The target was the Arm DNA-binding domain-containing protein of Aliarcobacter butzleri, with this sequence: MASINILKDIQIKQAKPKDKNYSFNDGGGLRLKVTPGGNKIWEFYYTFNGKRRETTFKSYPIVTLENARIKRDEFLDLLAKGIDPISKNKEIKQEQLIDAQGMFLNVANE

The starting design was a minibinder of 89 residues: SKVIRELKKLVKKPNKSLREVIEELGKELSKDPELIGKATFLGMALDDFPGESDEKIIDAYEEYFRRYLKKYRKEREEIVRILREVFLQ

A model of the two together, with the target as the first chain:
Amino acid sequence: MASINILKDIQIKQAKPKDKNYSFNDGGGLRLKVTPGGNKIWEFYYTFNGKRRETTFKSYPIVTLENARIKRDEFLDLLAKGIDPISKNKEIKQEQLIDAQGMFLNVANE
Amino acid sequence: SKVIRELKKLVKKPNKSLREVIEELGKELSKDPELIGKATFLGMALDDFPGESDEKIIDAYEEYFRRYLKKYRKEREEIVRILREVFLQ
Repeated sequence: MASINILKDIQIKQAKPKDKNYSFNDGGGLRLKVTPGGNKIWEFYYTFNGKRRETTFKSYPIVTLENARIKRDEFLDLLAKGIDPISKNKEIKQEQLIDAQGMFLNVANE
Repeated sequence: SKVIRELKKLVKKPNKSLREVIEELGKELSKDPELIGKATFLGMALDDFPGESDEKIIDAYEEYFRRYLKKYRKEREEIVRILREVFLQ
């Protein structure tokens, strides 16, 4: 019995909206939520440092099953290294802002 | 290894479920920055398969460790062996 990469593309294509949200599990924290409005949204769930975390990878079919799995595997590789993927994105944005401020200071001193 | 030592302590206690053992192990390992990655993967199979048998959860756990914690082969094999011995006999 497969514990990861469980979904098949045909299941996603044939999934119809219901009265409430429901989800398909692909394993490794990756799920596809189907809303009553017919939206199909990739979600990633994990626990980091004792806290439950979740994020979205945008919607099917703009993000395909293959690409959602690639993104999941990138996040799982970071988690295996002890790096919280959500916190890493915030750090990258903050570092980019700090680098831009430093660039202005260096240019002004030239 | 510290993971195996803590696991062995936890499985010696009577009347603990697989979920309780894994949750308690994850909390203990999260105290050590070098073990946070391993602690993260401990709970993932429980979250993915919340109503499934212990066998399904341990199988998922083995697959997740094999895929994402490749360089700890002997350690992960011993963890799985202990869990199967304790919970699947």

The site combined the target's N-terminal segment (M1 to I6), a glycine-rich loop (G27 to G29), strand residues including N25, R31, T47, F48 and R52, and a helix face bearing D73, L76, L79 and A80. The binder's helix 3 lay across the strands, the glycine loop and the helix, while its helix 4 ran from the target's N-terminus toward that same helix.

Every structure and effect described here was computed, not measured. Each variant made one swap in the incumbent, the best design up to that point, and was compared with it.

## Variant 1: E63R

E63R, in the binder's helix 4, was predicted to diminish binding. The glutamate had hydrogen-bonded to the backbone of target S3 and rested against S3 and I4. Arginine only grazed target M1, A2 and S3, and binder R67 lost its contact with I4. A carboxylate can accept a hydrogen bond from a backbone NH, which arginine cannot, and the new positive charge may also have repelled R67 one turn away. E63 stayed.

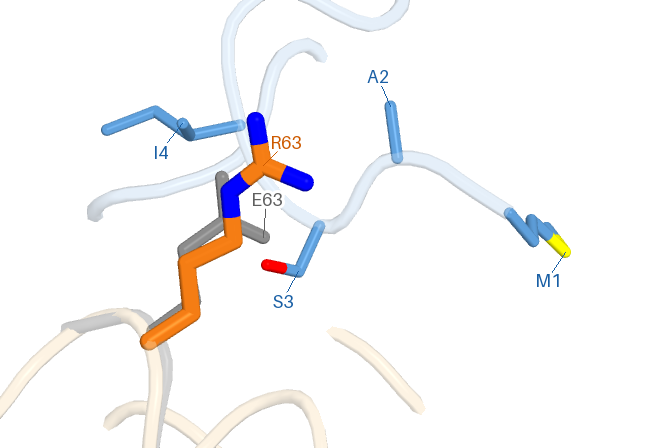
E63R beside target M1, A2, S3 and I4, with the old side chain in gray, the new one in orange and target residues in blue. In every panel, a dashed line is a polar contact in that particular model; the text counts only contacts that most of the models share.

## Variant 2: G37A

The calculation favored G37A, in helix 3. Glycine had made only glancing contact with target L79, A80 and G82. The added methyl group settled against A80, and binder M44 gained a contact with target Y46. Alanine probably filled a small nonpolar gap while steadying the helix, since it adopts helical geometry more readily than glycine. This variant became the incumbent.

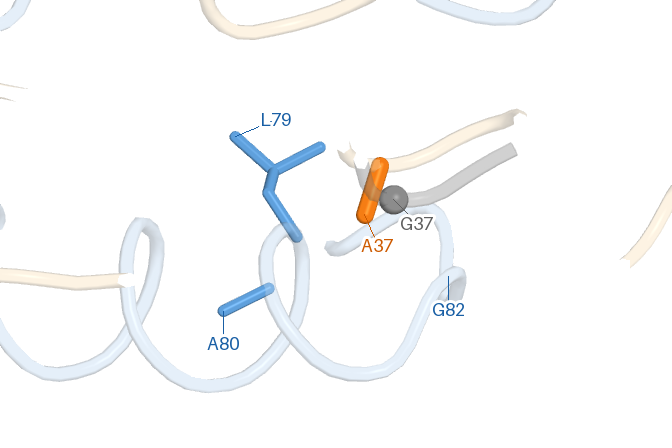
G37A near target L79, A80 and G82.

## Variant 3: D48L

D48L, near the end of helix 3, was strongly disfavored by the calculation. The aspartate had lain against target G27 and hydrogen-bonded to the backbone of G28 and G29, while its own backbone bonded to target N25. With leucine, the complex could not be modelled with confidence, so no new contacts could be described. Glycine loops expose backbone NH groups that suit a compact carboxylate, and a hydrocarbon side chain would presumably leave them unsatisfied. D48 was retained.

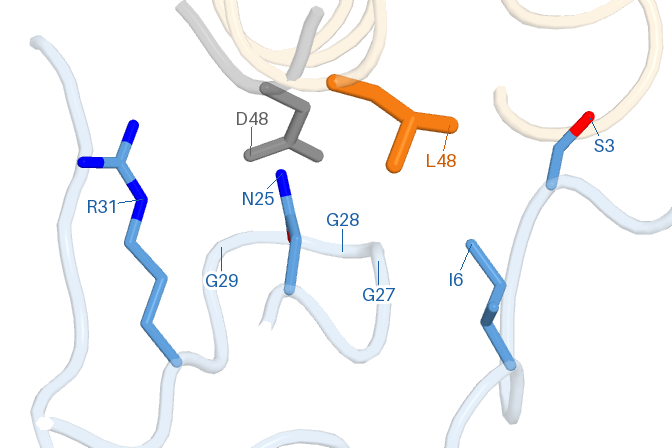
D48L with target N25, G27, G28, G29 and R31 among the surrounding residues.

## Variant 4: G43T

Swapping G43 for threonine in helix 3 was predicted to boost binding. Glycine had no consistent partner on the target, and threonine merely brushed target T47. So light a contact hardly explained the gain, which may instead have come from removing a flexible glycine from the helix. T43 was carried forward with A37.

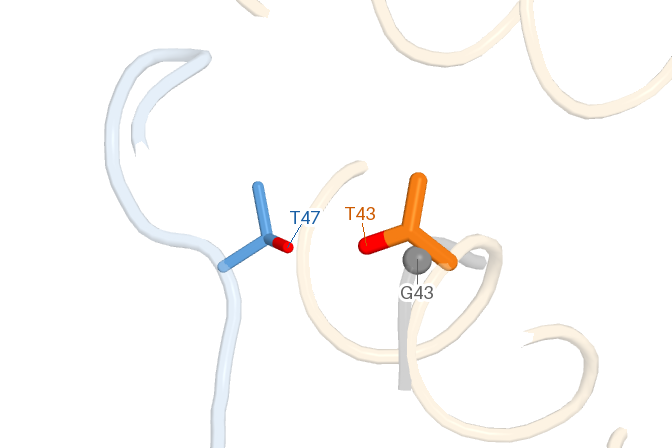
G43T next to target T47.

## Variant 5: Y68T

Predicted binding fell sharply with Y68T, in helix 4. The tyrosine had bridged two parts of the target, laying its ring against I4 and L76 and hydrogen-bonding to D73. Threonine did little more than skim target A80. Binder M44 also lost target Y46, and binder Y64 lost I4. The short side chain apparently could not span the space, and its neighbors loosened as well. The incumbent kept Y68.

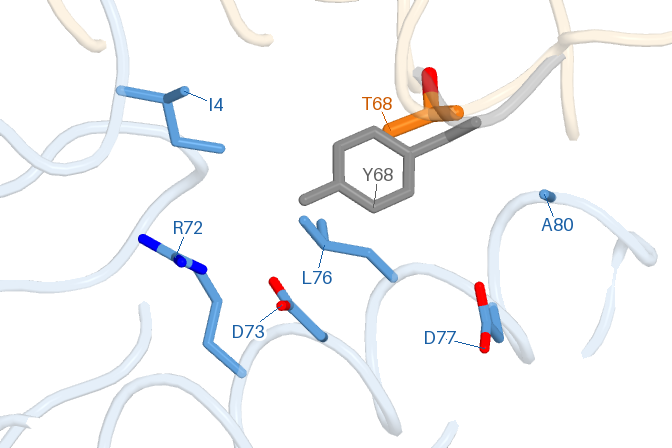
Y68T among target I4, D73, L76, D77 and A80.

## Variant 6: T43E

T43E left predicted binding about the same. The longer glutamate leaned on target T47, which threonine had only just reached, but the closer contact brought no evident benefit. That two such different side chains served equally well fitted the idea that losing the glycine had mattered most at this helix 3 position. T43 remained.

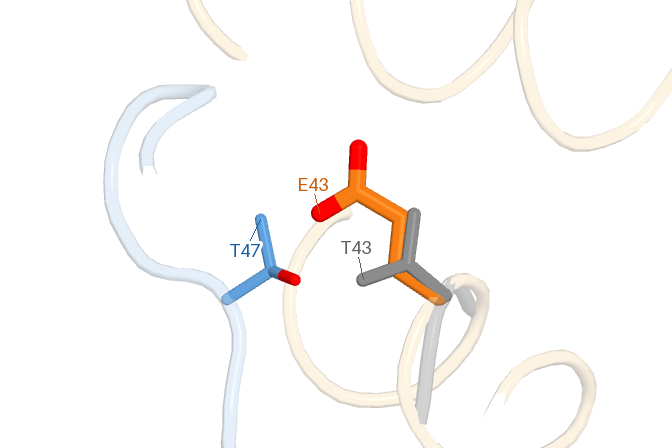
T43E alongside target T47.

## Variant 7: I36Q

I36Q, early in helix 3, was favored by the calculation. Isoleucine had sat against target F48. Glutamine preserved that contact and added a hydrogen bond to the backbone of target N49. Elsewhere, binder E23 formed a salt bridge with target R52, and binder T43 formed a hydrogen bond with target T47. Glutamine seemed to suit this edge of the site because its methylene groups could cover a ring while its amide reached a backbone partner, although the other new bonds may have contributed. The new incumbent carried Q36, A37 and T43.

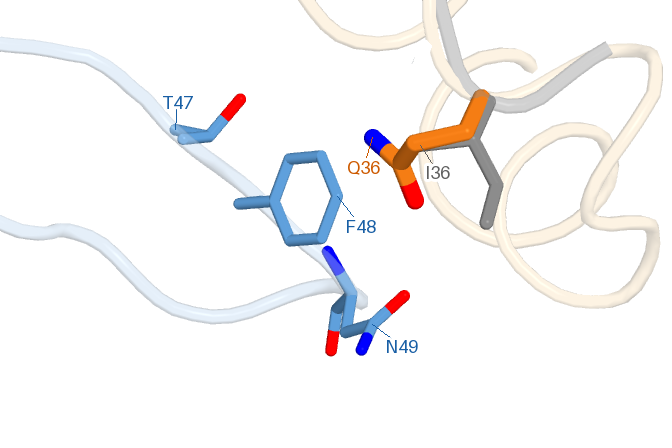
I36Q near target T47, F48 and N49.

## Variant 8: A39L

The calculation disfavored A39L, in helix 3. Alanine had lightly touched target T47, whereas leucine found no lasting contact. Binder E23 lost its salt bridge to target R52, binder T43 its hydrogen bond to T47, and binder F41 its contact with target L79. The extra bulk may have shifted the helix without adding anything to the interface. A39 stayed.

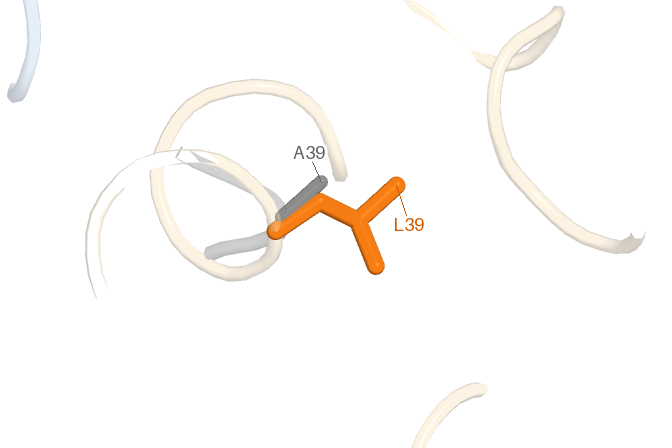
The A39L swap, with no target residue close enough to be drawn.

## Variant 9: D59S

D59S, in helix 4, made no appreciable difference to predicted binding. Aspartate and serine both lay at the fringe of the interface, in faint contact with target S3. The negative charge there appeared to contribute little, and the incumbent was unchanged.

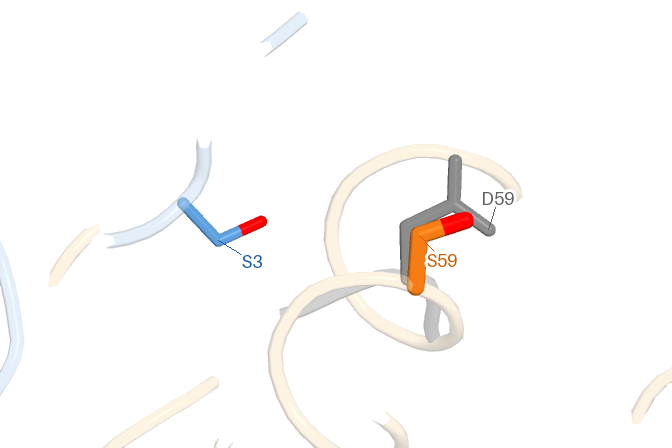
D59S beside target S3.

## Variant 10: A60Q

A60Q, also in helix 4, was predicted to diminish binding greatly. Alanine had scarcely met target S3, while glutamine pressed against A2 and S3 and hydrogen-bonded to the S3 backbone. However, binder E23, T43 and M44 lost their respective contacts with target R52, T47 and G29. The larger side chain may have acted as a wedge, gaining local contacts while unseating the binder elsewhere. A60 was kept.

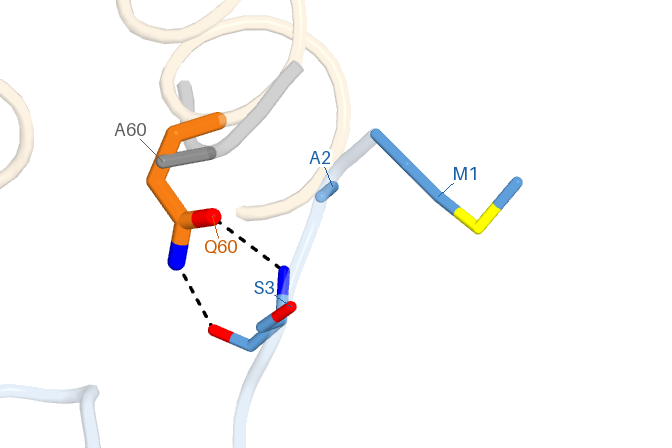
A60Q next to target M1, A2 and S3.

## Variant 11: T40Q

Replacing T40 with glutamine in helix 3 was disfavored by the calculation. Both residues hydrogen-bonded to the backbone of target T47 and lay against target L79, so their own contacts did not explain the result. Nearby, binder F41 lost L79, and binder T43 traded its hydrogen bond to T47 for simple packing. Threonine probably did the same job with less disturbance to its neighbors, and it stayed.

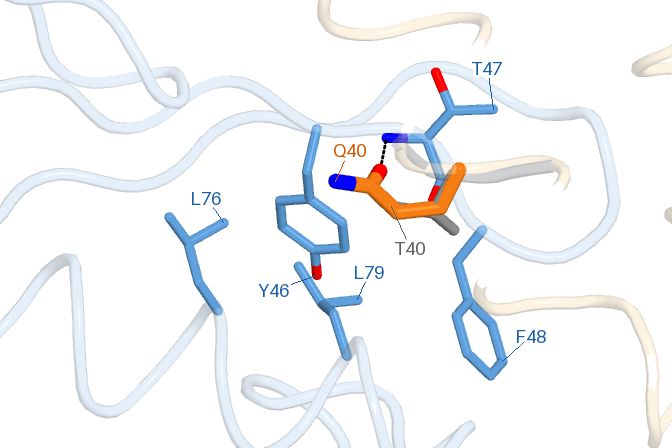
T40Q among target Y46, T47, F48, L76 and L79.

## Variant 12: F41M

Binding was predicted to diminish with F41M, in helix 3. The phenylalanine ring had covered L76, L79 and A80 on the target's helix. Methionine made only weak contact with L76 and A80, and a new contact between binder M44 and target F44 did not compensate. Although both side chains are nonpolar, the thin, flexible one seemed a poorer match for this broad patch. F41 was retained.

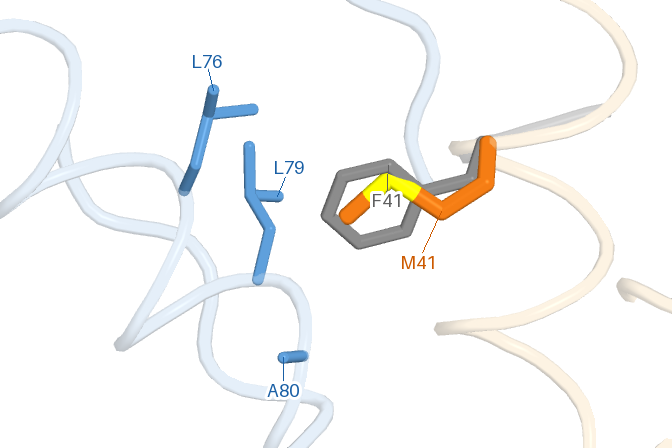
F41M facing target L76, L79 and A80.

## Variant 13: Y68W

The calculation rated Y68W about level with the incumbent. Like tyrosine, tryptophan rested on target I4 and L76. It also lay against target D77 and hydrogen-bonded to it, in place of tyrosine's bond to D73. Together with Y68T, this suggested that the position needed a large ring, perhaps aided by a hydrogen-bond donor that could reach either aspartate. Y68 remained.

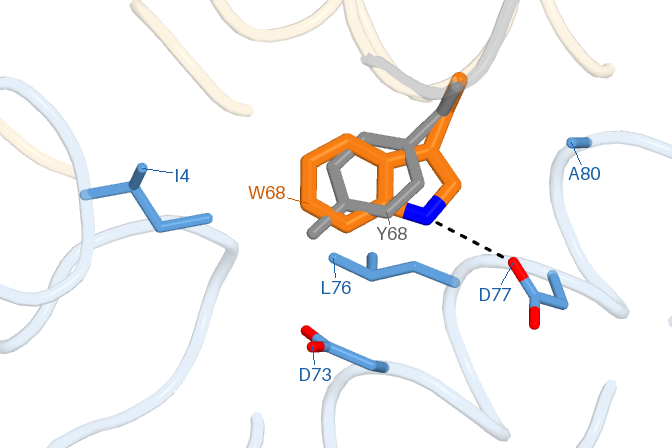
Y68W among target I4, D73, L76, D77 and A80.

## Variant 14: F49V

F49V, in the binder loop after helix 3, was heavily disfavored by the calculation. Phenylalanine had reached target S3 and I6, but valine held no stable contact. Binder M44 slipped off target G28 and G29 and met target F44, while binder T43 touched target T47 without its hydrogen bond. Valine was probably too short to hold the target's N-terminal segment, and the effect appeared to spread along helix 3. The incumbent kept F49.

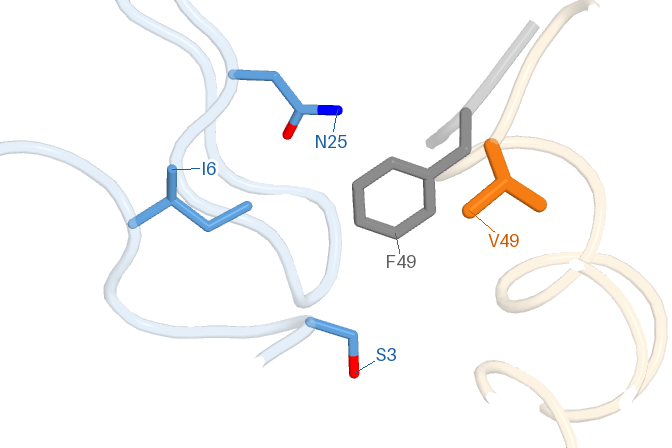
F49V near target S3, I6 and N25.

## Variant 15: Y64W

Y64W, in helix 4, brought a large drop in predicted binding. Tyrosine had fitted against target S3, I4 and G28 and hydrogen-bonded to the backbone of S3 and G28. Tryptophan contacted I4, G27, G28 and L76 but made neither bond. Binder K56 gained target M1, yet binder M44 lost target G29 and Y46, and binder T43 lost its bond to target T47. Unlike position 68, this one appeared to require tyrosine's particular size and hydroxyl placement. Y64 stayed.

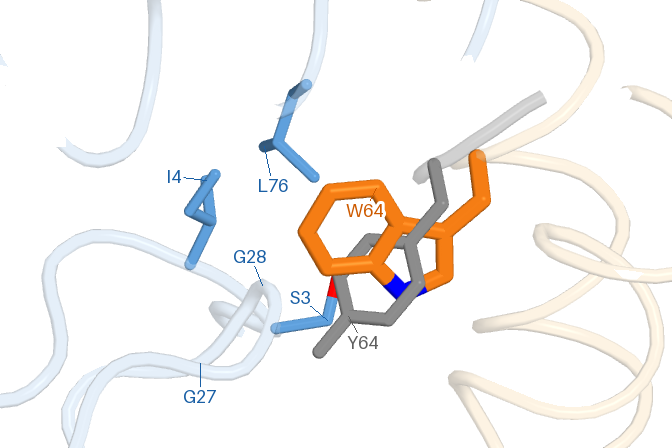
Y64W among target S3, I4, G27, G28 and L76.

## Variant 16: M44A

The calculation strongly disfavored M44A, in helix 3. Methionine had extended into the center of the site, touching target G28, G29, Y46 and L76. Alanine reliably reached none of them, and most likely left a cavity where the target's glycine loop, strand and helix met. M44 was retained.

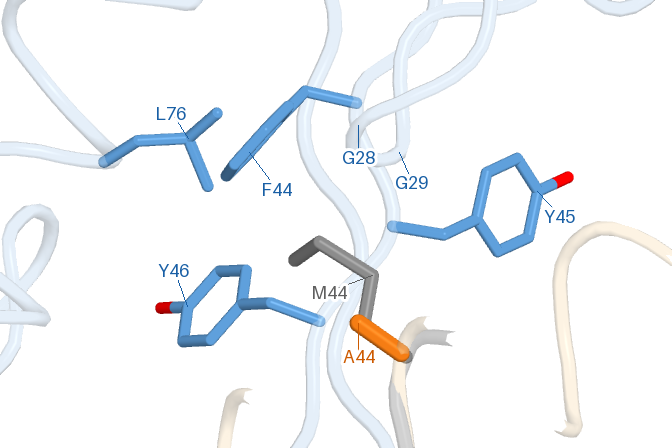
M44A facing target G28, G29, F44, Y45, Y46 and L76.

## Variant 17: F41W

F41W, in helix 3, was predicted to diminish binding severely. Tryptophan kept target L76 but gave up phenylalanine's contacts with L79 and A80. Binder D47 gained packing against target R52, and binder E63 a hydrogen bond to target S3. Against that, binder M44 lost target G29 and Y46, and binder Y64 lost target I4. With methionine also disfavored here, the patch seemed to select for shape, and the double ring was probably too bulky to lie flat. F41 stayed.

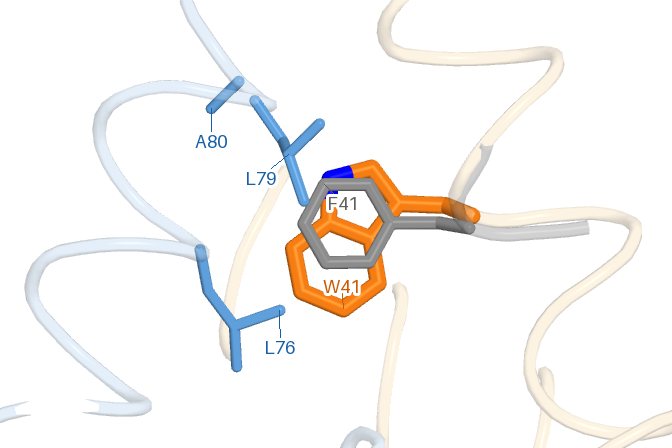
F41W facing target L76, L79 and A80.

## The final design

The best design combined I36Q, G37A and G43T, all in helix 3. The calculation favored it over the start by a wide margin, and its interface was modelled with confidence.

Its sequence was: SKVIRELKKLVKKPNKSLREVIEELGKELSKDPELQAKATFLTMALDDFPGESDEKIIDAYEEYFRRYLKKYRKEREEIVRILREVFLQ

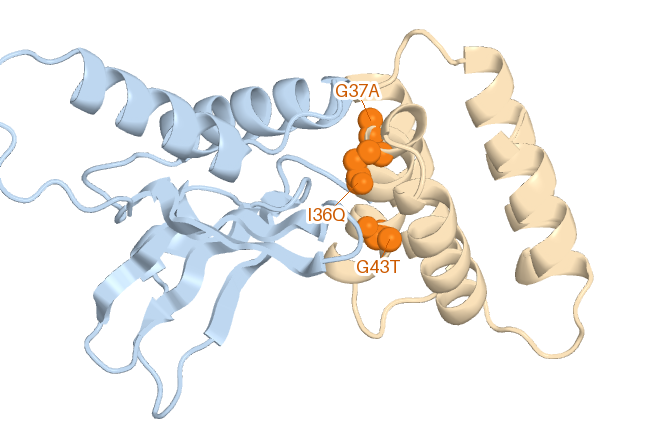
The whole final complex, with the target in pale blue, the binder in pale orange and the side chains that differ from the start as orange spheres.

## What the target wanted

The predictions favored an interface carried by binder positions 41, 44, 48, 49, 64 and 68. They called for phenylalanine at 41 over target L76, L79 and A80, a long nonpolar side chain such as methionine at 44, and a large ring at 49 against target S3 and I6. Position 68 accepted tyrosine or tryptophan between target I4 and the helix. Exposed target backbone was best met by aspartate at 48 and tyrosine at 64, supported by glutamate at 63.

Around this core, the predictions favored glutamine at 36, alanine at 37, threonine at 40, and threonine or glutamate in place of glycine at 43, while 59 tolerated aspartate or serine. They argued against shortening the large anchors, making 48 nonpolar, reversing the charge at 63, placing tryptophan at 41 or 64, and adding bulk at 39, 40 or 60. A new contact was of little predicted value when it came at the expense of those already in place.